Engineer: The target is an AlpA family phage regulatory protein from Hyphomicrobiales: MSQKLIDYADLSEKGINASMVTLWRWEKAGKFPRRVRVSHLKVAWVEDEVDRHIAARIAARPARVAECAA

The starting design is a 93-residue minibinder: QHKKLSDKTLTEAIQDFMWLFMDGFDEIIDKDEDGKEFLRKVEEFDKNGKKNSRKMLKLMLKYGKKFEKYFLSSDPEEREAYKIFIDFLEKQQ

Predicted complex (target, then binder):
């Protein structure tokens, strides 16, 4: 199965509404998939990696009281 | 292929330039103290809801010229594309 690349606008459609600086910080901290350079002036992300990232966030969502209070 | 330069909004053009800059930014921070100051200014822009796009454009053009050795391609076709893009941005000021 081929890997699909999506751009910054496509991230917004997936619910990732972070600024470019925020995405850069997340990537540097290992908290978001690394971008791929498509051309000298364009970057993209691998859609499957972004989808897995979103799924991991949903799975890691804290229980209402136990995680916040501890 | 992406949108023609003549079809881009100012915000879209700034975003394209910022992604190029972010690709080289780790090297810039490690090689030049002005890189840290530039990051603070970019974060300020982000905090202000991307207001003052012309101010950001001027900043990007200034630091793009200063730091171009960290992100300018060795491929002649990509160098020409960059030159055309910079000329476009300078006309937007």
């Amino acid at each position: 199965m081929s890997q699909k690349l999506i751009d910054y606008a496509d991230l917004s459609e997936k619910g990732i509404n972070a600024s470019m600086v925020t995405l850069w910080r997340w990537e540097k901290a290992g908290k978001f998939p690394r971008r791929v350079r498509v051309s000298h002036l364009k970057v993209a992300w691998v859609e499957d990696e972004v989808d897995r990232h979103i799924a991991a966030r949903i799975a890691a969502r804290p229980a209402r009281v136990a995680e916040c209070a501890a | 292929q992406h949108k023609k330069l003549s079809d881009k909004t100012l915000t879209e053009a700034i975003q394209d330039f910022m992604w190029l800059f972010m690709d080289g930014f780790d090297e810039i921070i490690d090689k030049d103290e002005d890189g840290k100051e530039f990051l603070r200014k970019v974060e300020e822009f982000d905090k202000n809801g991307k207001k003052n796009s012309r101010k950001m454009l001027k900043l990007m053009l200034k630091y793009g010229k200063k730091f171009e050795k960290y992100f300018l391609s060795s491929d002649p076709e990509e160098r020409e594309a960059y030159k055309i893009f910079i000329d476009f941005l300078e006309k937007q000021q």

How does it sit?

Analyst: All structures and binding effects here are computed, not measured. On binder helix 1, Trp19 nestles among target Tyr8, Met20, Leu23, Arg35, Val43 and Trp45, while Asp23 pairs with target Arg35 and Arg37. The following loop meets target Trp24 and Lys28. Helix 2 covers target Val21, and helix 4 lies against target His40 and Leu41. This design is our first baseline.

Engineer: Is binding lost with D23R and F85T? Asp23 has those two salt bridges, and Phe85 touches target Leu41.

Analyst: Yes, predicted binding declines, and no reliable pose emerges. Arginine facing arginines probably repels, though the smaller Thr85 may contribute.

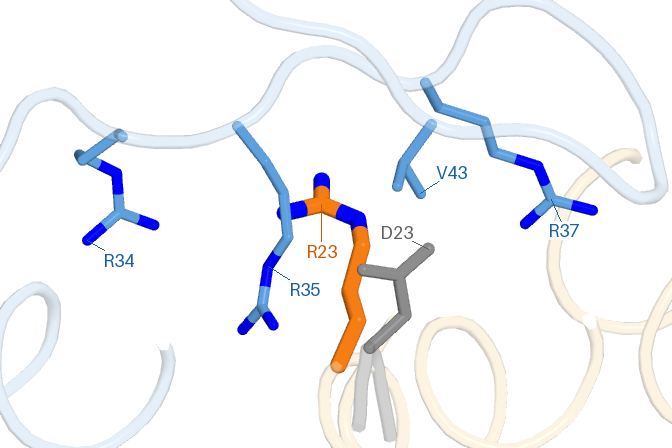
D23R near target Arg35 and Arg37, with the old side chain gray, the new orange and target residues blue. Here and below, any dashes link polar atoms that lie close in one sampled model; only those that persist from model to model count as bonds in the text.

Engineer: Does a variant with D23S at that site, plus F25L where Phe25 touches target Trp24, bind less well than the baseline?

Analyst: No, about as well in the prediction, so the baseline stays. Ser23 hydrogen-bonds to target Arg35, and Leu25 has no lasting contact. New contacts, including binder Asp30 on target Trp24, may compensate.

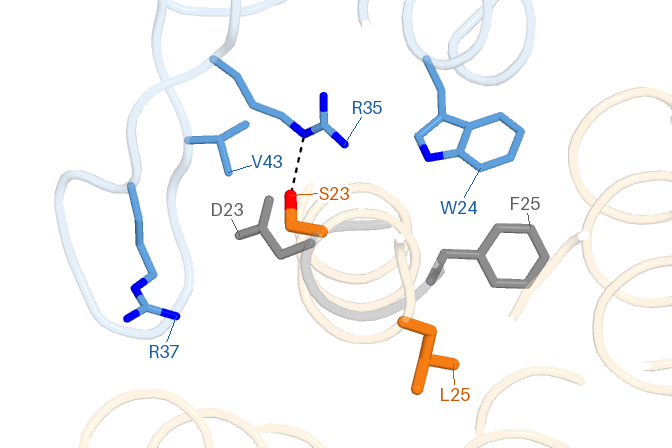
D23S and F25L with target Trp24, Arg35 and Arg37.

Engineer: Do D46S and Y82W leave binding unchanged? Asp46 grazes target Ser19 and Val21, and Tyr82 rests on target His40.

Analyst: No, predicted binding goes down, and the pose is uncertain. The old contacts don't reveal which replacement is responsible.

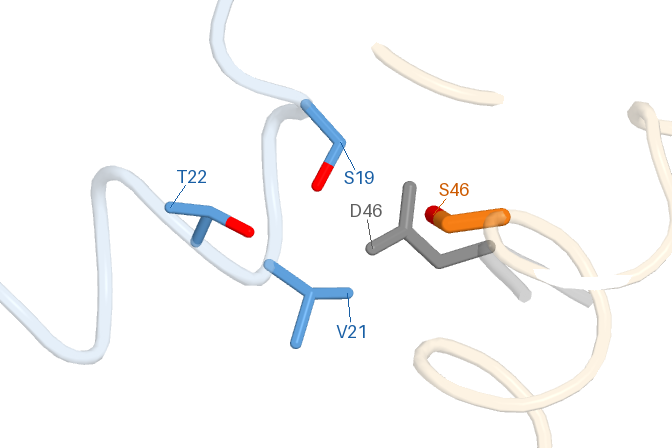
D46S laid onto the baseline pose, with target Ser19, Val21 and Thr22.

Engineer: Are Q15R, M18I and D26E together enhancing, neutral or detrimental? Gln15 and Met18 touch target Met20, and Asp26 pairs with target Lys28.

Analyst: Enhancing, by prediction, and this becomes the baseline. Arg15 and Ile18 keep target Met20, and Arg15 adds target Tyr8. Glu26 touches target Trp24 as well as Lys28. Longer side chains at 15 and 26 may help by reaching those rings, but the credit is shared.

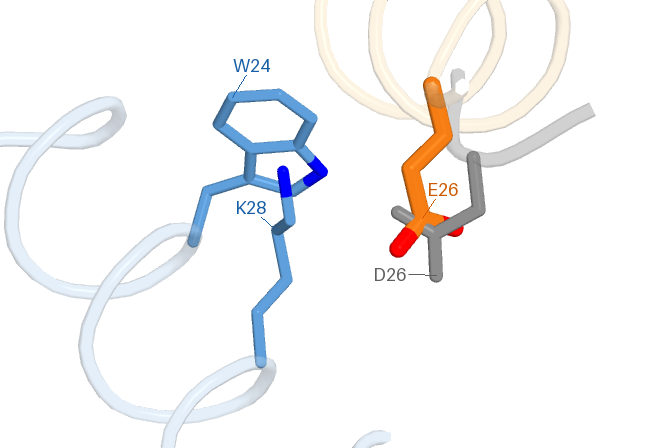
D26E with target Trp24 and Lys28.

Engineer: Is binding lost with M22L and F85H? Met22 now touches target Val21 and Trp24, while Phe85 has no stable contact.

Analyst: No, the model shows a gain, and both are carried forward. Leu22 keeps target Trp24. His85 meets target Leu41, as do binder Ile84 and Phe88, and binder Glu80 reaches target His40. Helix 4 seems better seated.

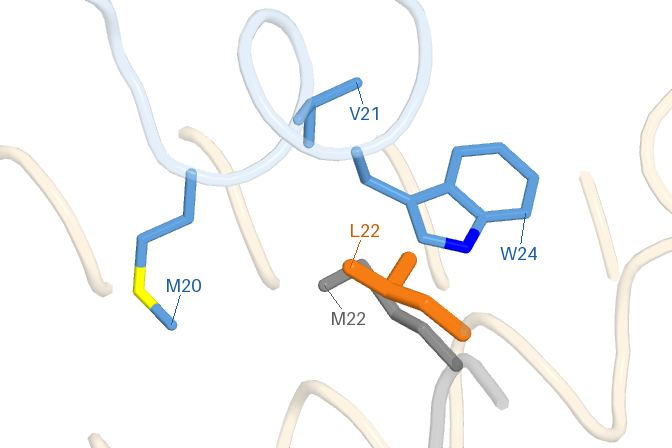
M22L with target Met20, Val21 and Trp24.

Engineer: Does the D16S, L20N, E80L variant bind less well? Asp16 forms a salt bridge with target Lys42, Leu20 brushes target Arg37, and Glu80 touches target His40.

Analyst: Yes, it is predicted to bind less well. Ser16 shifts to target Leu41, Asn20 still only brushes Arg37, and Leu80 loses contact. Binder Ala81, Ile84 and His85 also lose contacts, suggesting that helix 4 loosens.

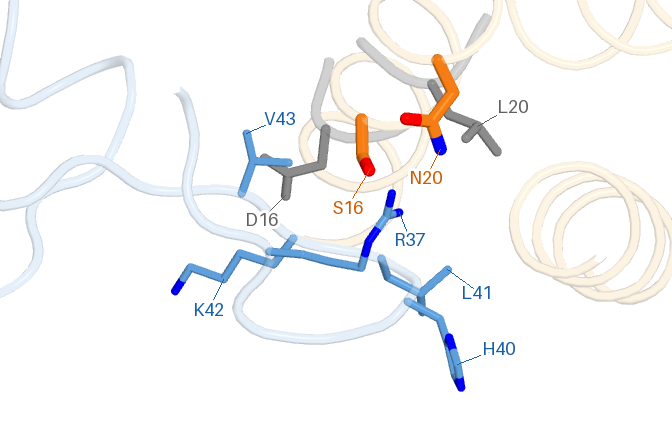
D16S and L20N with target Arg37, Leu41 and Lys42.

Engineer: Do L22W and D23Y leave binding unchanged? Leu22 rests on target Trp24. Asp23 hydrogen-bonds to that residue and pairs with target Lys28 and Arg35.

Analyst: No, predicted binding falls sharply, with no dependable pose. Two large rings may crowd this spot, and the charge pairing is gone.

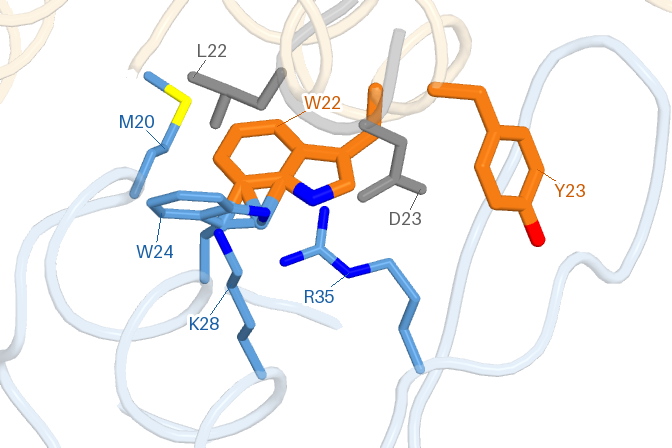
L22W and D23Y with target Trp24, Lys28 and Arg35.

Engineer: How would you classify L22W with I84H? Ile84 lies against target His40 and Leu41.

Analyst: Strongly detrimental in the model, again without a trustworthy pose. Trp22 is common to both variants, which suggests excess bulk, but it never appears alone.

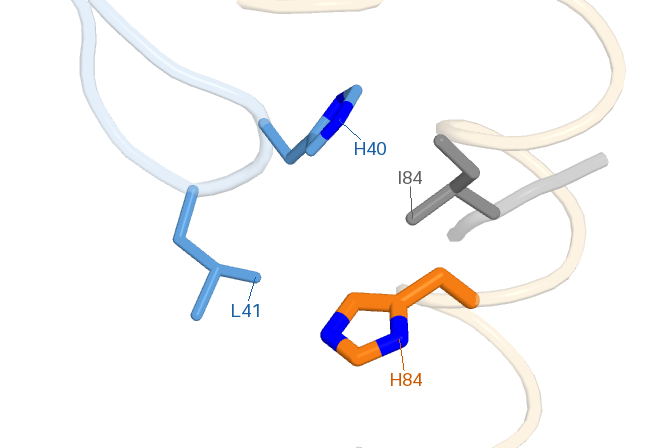
I84H with target His40 and Leu41.

Engineer: Is binding lost with I18E, D46Y and H85F? Ile18 touches target Met20, and His85 target Leu41. Asp46 now sits against target Ser19 and Met20, hydrogen-bonding to the Met20 backbone and to target Tyr8.

Analyst: Yes, predicted binding declines steeply, and the pose is unresolved. Glu18 puts charge beside a greasy methionine, and Tyr46 is probably too large for aspartate's niche.

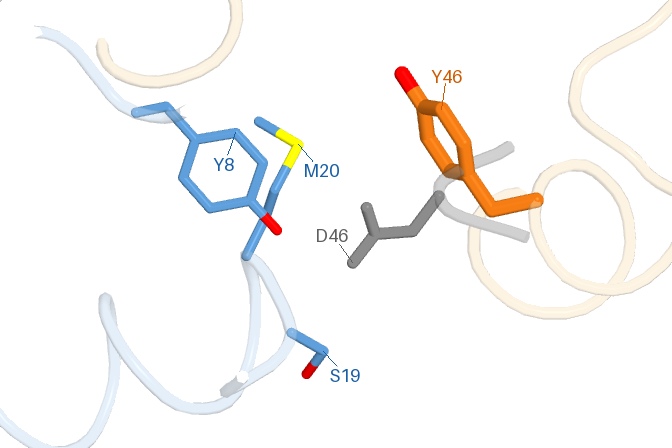
D46Y laid onto the baseline pose, with target Tyr8, Ser19 and Met20.

Engineer: Does the L39F, D46E variant bind less well? Leu39 touches target Val21, and Asp46 makes those two hydrogen bonds.

Analyst: Yes, far less well, as computed. Phe39 spreads over target Val21, Trp24 and Arg25, so extra contact is no guarantee. Glu46 keeps the backbone bond but loses target Tyr8, hinting that length matters even when charge is preserved.

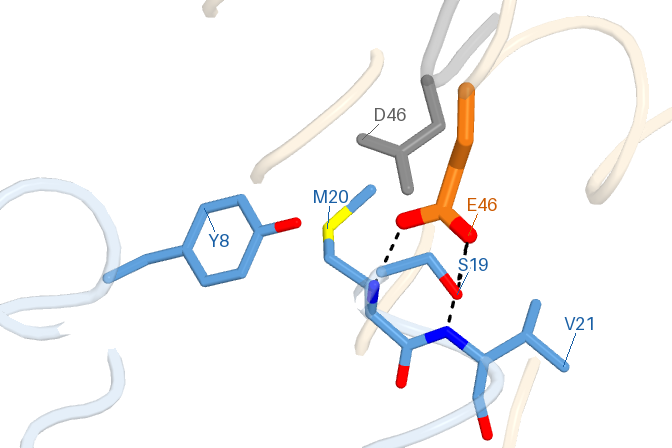
D46E with target Tyr8, Ser19 and Met20.

Engineer: Do D16M and D23Y leave binding unchanged? Asp16 pairs with target Lys42, and Asp23 with target Lys28 and Arg35.

Analyst: No, expected binding drops greatly. Met16 touches target Leu41. Tyr23 lies against target Trp24, Arg35 and Val43 and hydrogen-bonds to target Glu27. Both replacements give up salt bridges, and binder Trp19 loses target Trp24 and Arg35, so the new ring may disturb that central anchor.

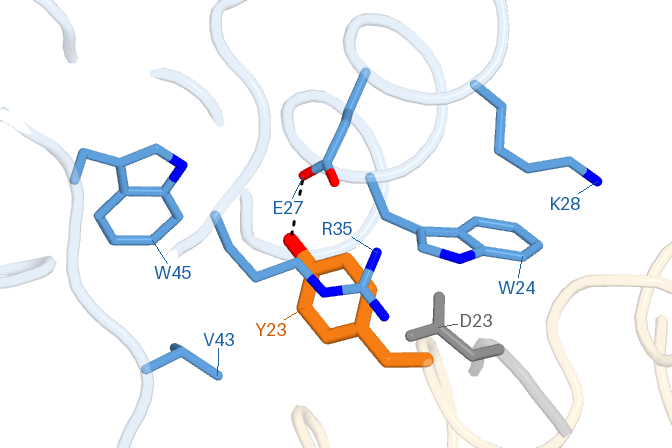
D23Y with target Trp24, Glu27, Lys28 and Arg35.

Engineer: Classify L22K, D46N and E80H. The old residues contact target Trp24, the Tyr8 and Met20 patch, and His40, respectively.

Analyst: Strongly detrimental by prediction, with no credible pose. All three shift the charge in the positive direction, probably unwelcome on this basic surface.

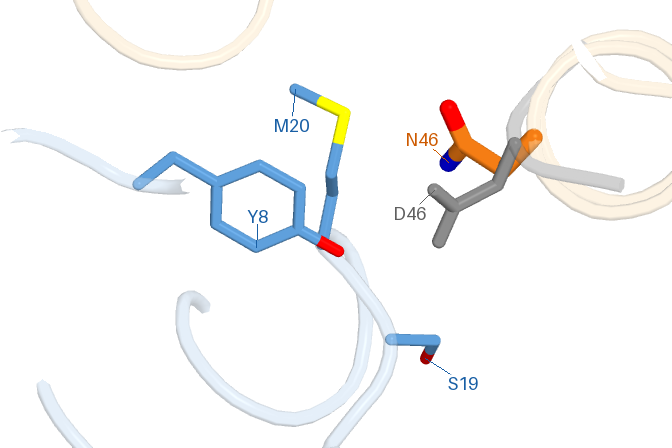
D46N laid onto the baseline pose, with target Tyr8, Ser19 and Met20.

Engineer: Is binding lost with E77S and H85L? Glu77 hydrogen-bonds to target His40, and His85 touches target Leu41.

Analyst: Yes, modelled binding declines. Ser77 and Leu85 hardly reach those partners, and binder Phe88 leaves target Leu41. A weaker hold by helix 4 seems to outweigh a regained salt bridge from binder Asp23 to target Arg37.

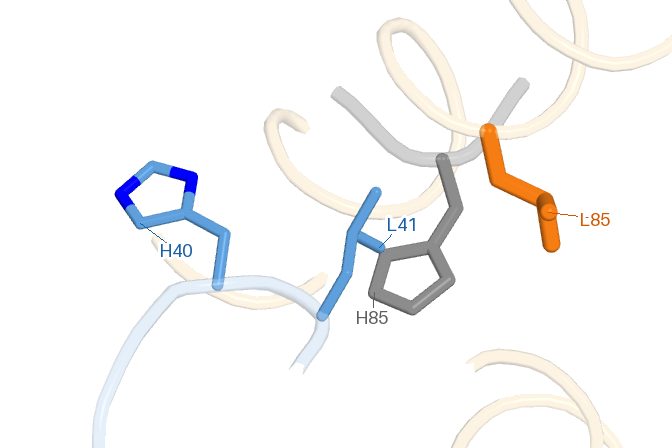
H85L with target His40 and Leu41.

Engineer: Does the F17W, E43D variant bind less well? Phe17 touches target Leu41, and Glu43 target Val21.

Analyst: Yes, much less well in the prediction. Both contacts survive, and Asp43 adds a hydrogen bond to target Ser19. However, binder Asp23 loses its bond to target Trp24, and binder Glu80 and Ile84 leave target His40. The cost may therefore be indirect.

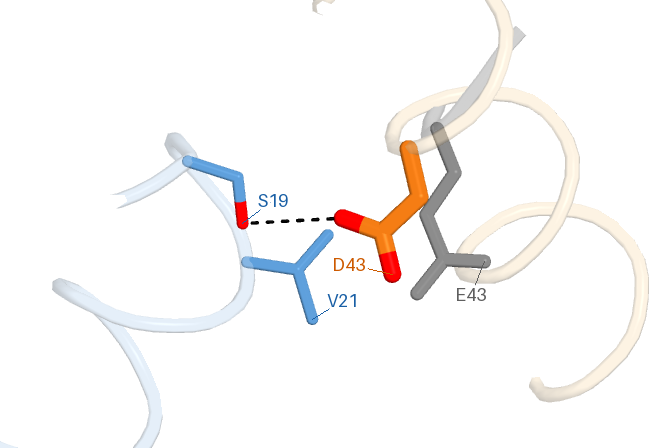
E43D with target Ser19 and Val21.

Engineer: Do F17I, I18N and L39N leave binding unchanged? The old residues touch target Leu41, Met20 and Val21, respectively.

Analyst: No, predicted binding plunges, and no pose is convincing. Asparagines are probably poor covers for those nonpolar side chains.

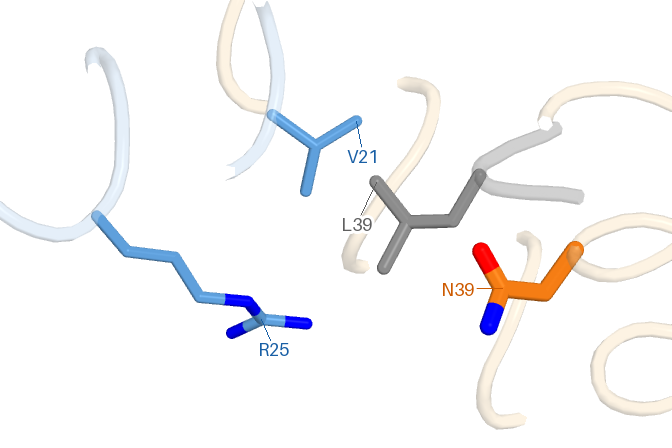
L39N laid onto the baseline pose, with target Val21 and Arg25.

Engineer: Are E26Q and I29E enhancing, neutral or detrimental? Both old residues touch target Trp24, and Glu26 pairs with target Lys28.

Analyst: Strongly detrimental, as modelled. Gln26 keeps Trp24 but trades the salt bridge for a hydrogen bond, and Glu29 has no lasting contact. The loop likely needs its charge and its nonpolar surface where they were.

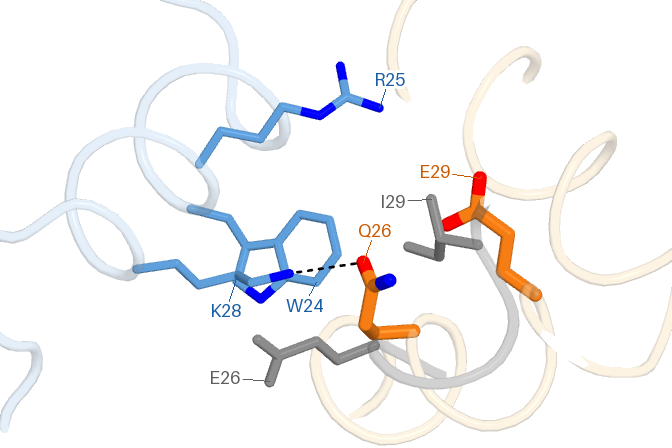
E26Q and I29E with target Trp24, Arg25 and Lys28.

Engineer: Is binding lost with D16S and K50Q? Asp16 pairs with target Lys42, and Lys50 has no regular partner.

Analyst: No, a gain is predicted, giving a new baseline. Ser16 hydrogen-bonds to target Arg37, Gln50 meets target Tyr8, and binder Trp19 bonds to the target Met20 backbone. These may outweigh the lost salt bridge. D16S also appeared in a weaker variant, so its effect seems to depend on the accompanying replacements.

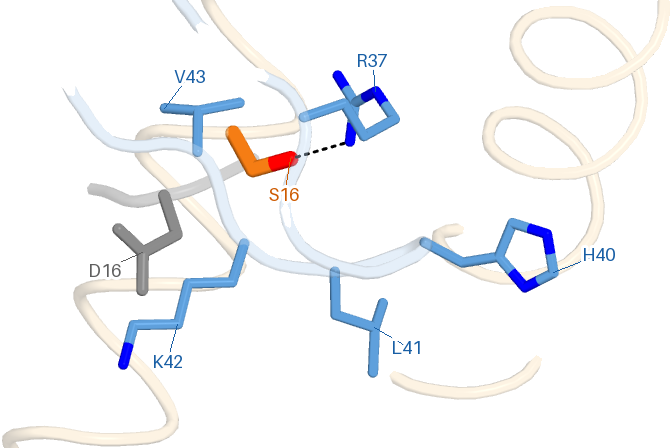
D16S with target Arg37, Leu41 and Lys42.

Engineer: Does the L39V, A81S variant bind less well? Leu39 touches target Val21, and Ala81 target Arg37 and His40.

Analyst: Yes, far less well by prediction, with no reliable pose. Valine may fall short of its partner, or serine's hydroxyl may suit a close-packed spot poorly.

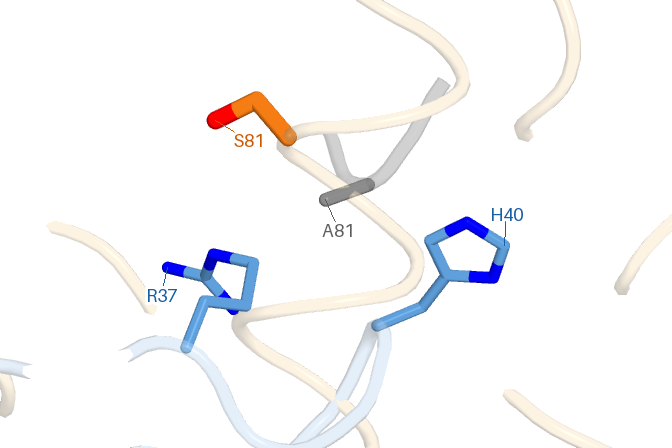
A81S laid onto the baseline pose, with target Arg37 and His40.

Engineer: Do N52D and E80L leave binding unchanged? Asn52 has no stable contact, and Glu80 touches target His40.

Analyst: Yes, predicted binding is about the same, so the baseline stays. Asp52 also lacks a partner, and Leu80 keeps target His40, suggesting that charge is not essential at 80.

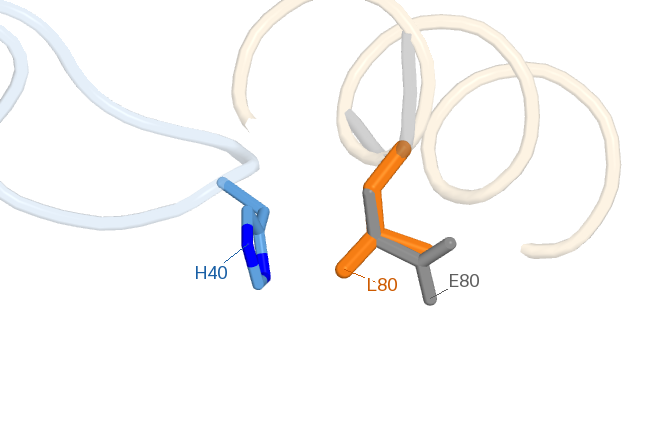
E80L with target His40.

Engineer: Which design is best overall?

Analyst: The one carrying Q15R, D16S, M18I, M22L, D26E, K50Q and F85H. It has a confident modelled interface and is predicted to bind far better than the start: QHKKLSDKTLTEAIRSFIWLFLDGFEEIIDKDEDGKEFLRKVEEFDKNGQKNSRKMLKLMLKYGKKFEKYFLSSDPEEREAYKIHIDFLEKQQ

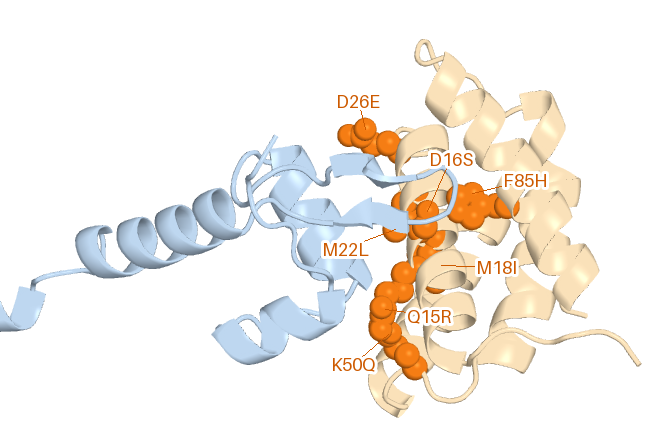
The final complex, with the target pale blue, the binder pale orange and side chains that differ from the start as orange spheres.

Engineer: What does this target want from a binder?

Analyst: The predictions favor a nonpolar center, with binder Trp19 among target Tyr8, Met20, Trp24, Arg35, Val43 and Trp45, though that residue is never varied. Around it, they favor medium aliphatic side chains: Ile18 on target Met20, Leu22 and Ile29 on target Trp24, and Leu39 on target Val21.

The rim suits polar groups of matching length. Binder Asp23 faces target Lys28 and Arg35, with serine apparently tolerated in the starting design. Glu26 pairs with target Lys28, and Asp46 bonds to target Tyr8 and the Met20 backbone. Binder Arg15 and Gln50 also meet that tyrosine. On helix 4, Glu77, Ala81, Ile84, His85 and Phe88 hold target His40 and Leu41.

The predictions disfavor large rings at binder positions 22 and 23, positive charge at either, polar residues at 18, 29 and 39, and replacing Asp46. Every variant combines replacements, so these preferences remain inferences.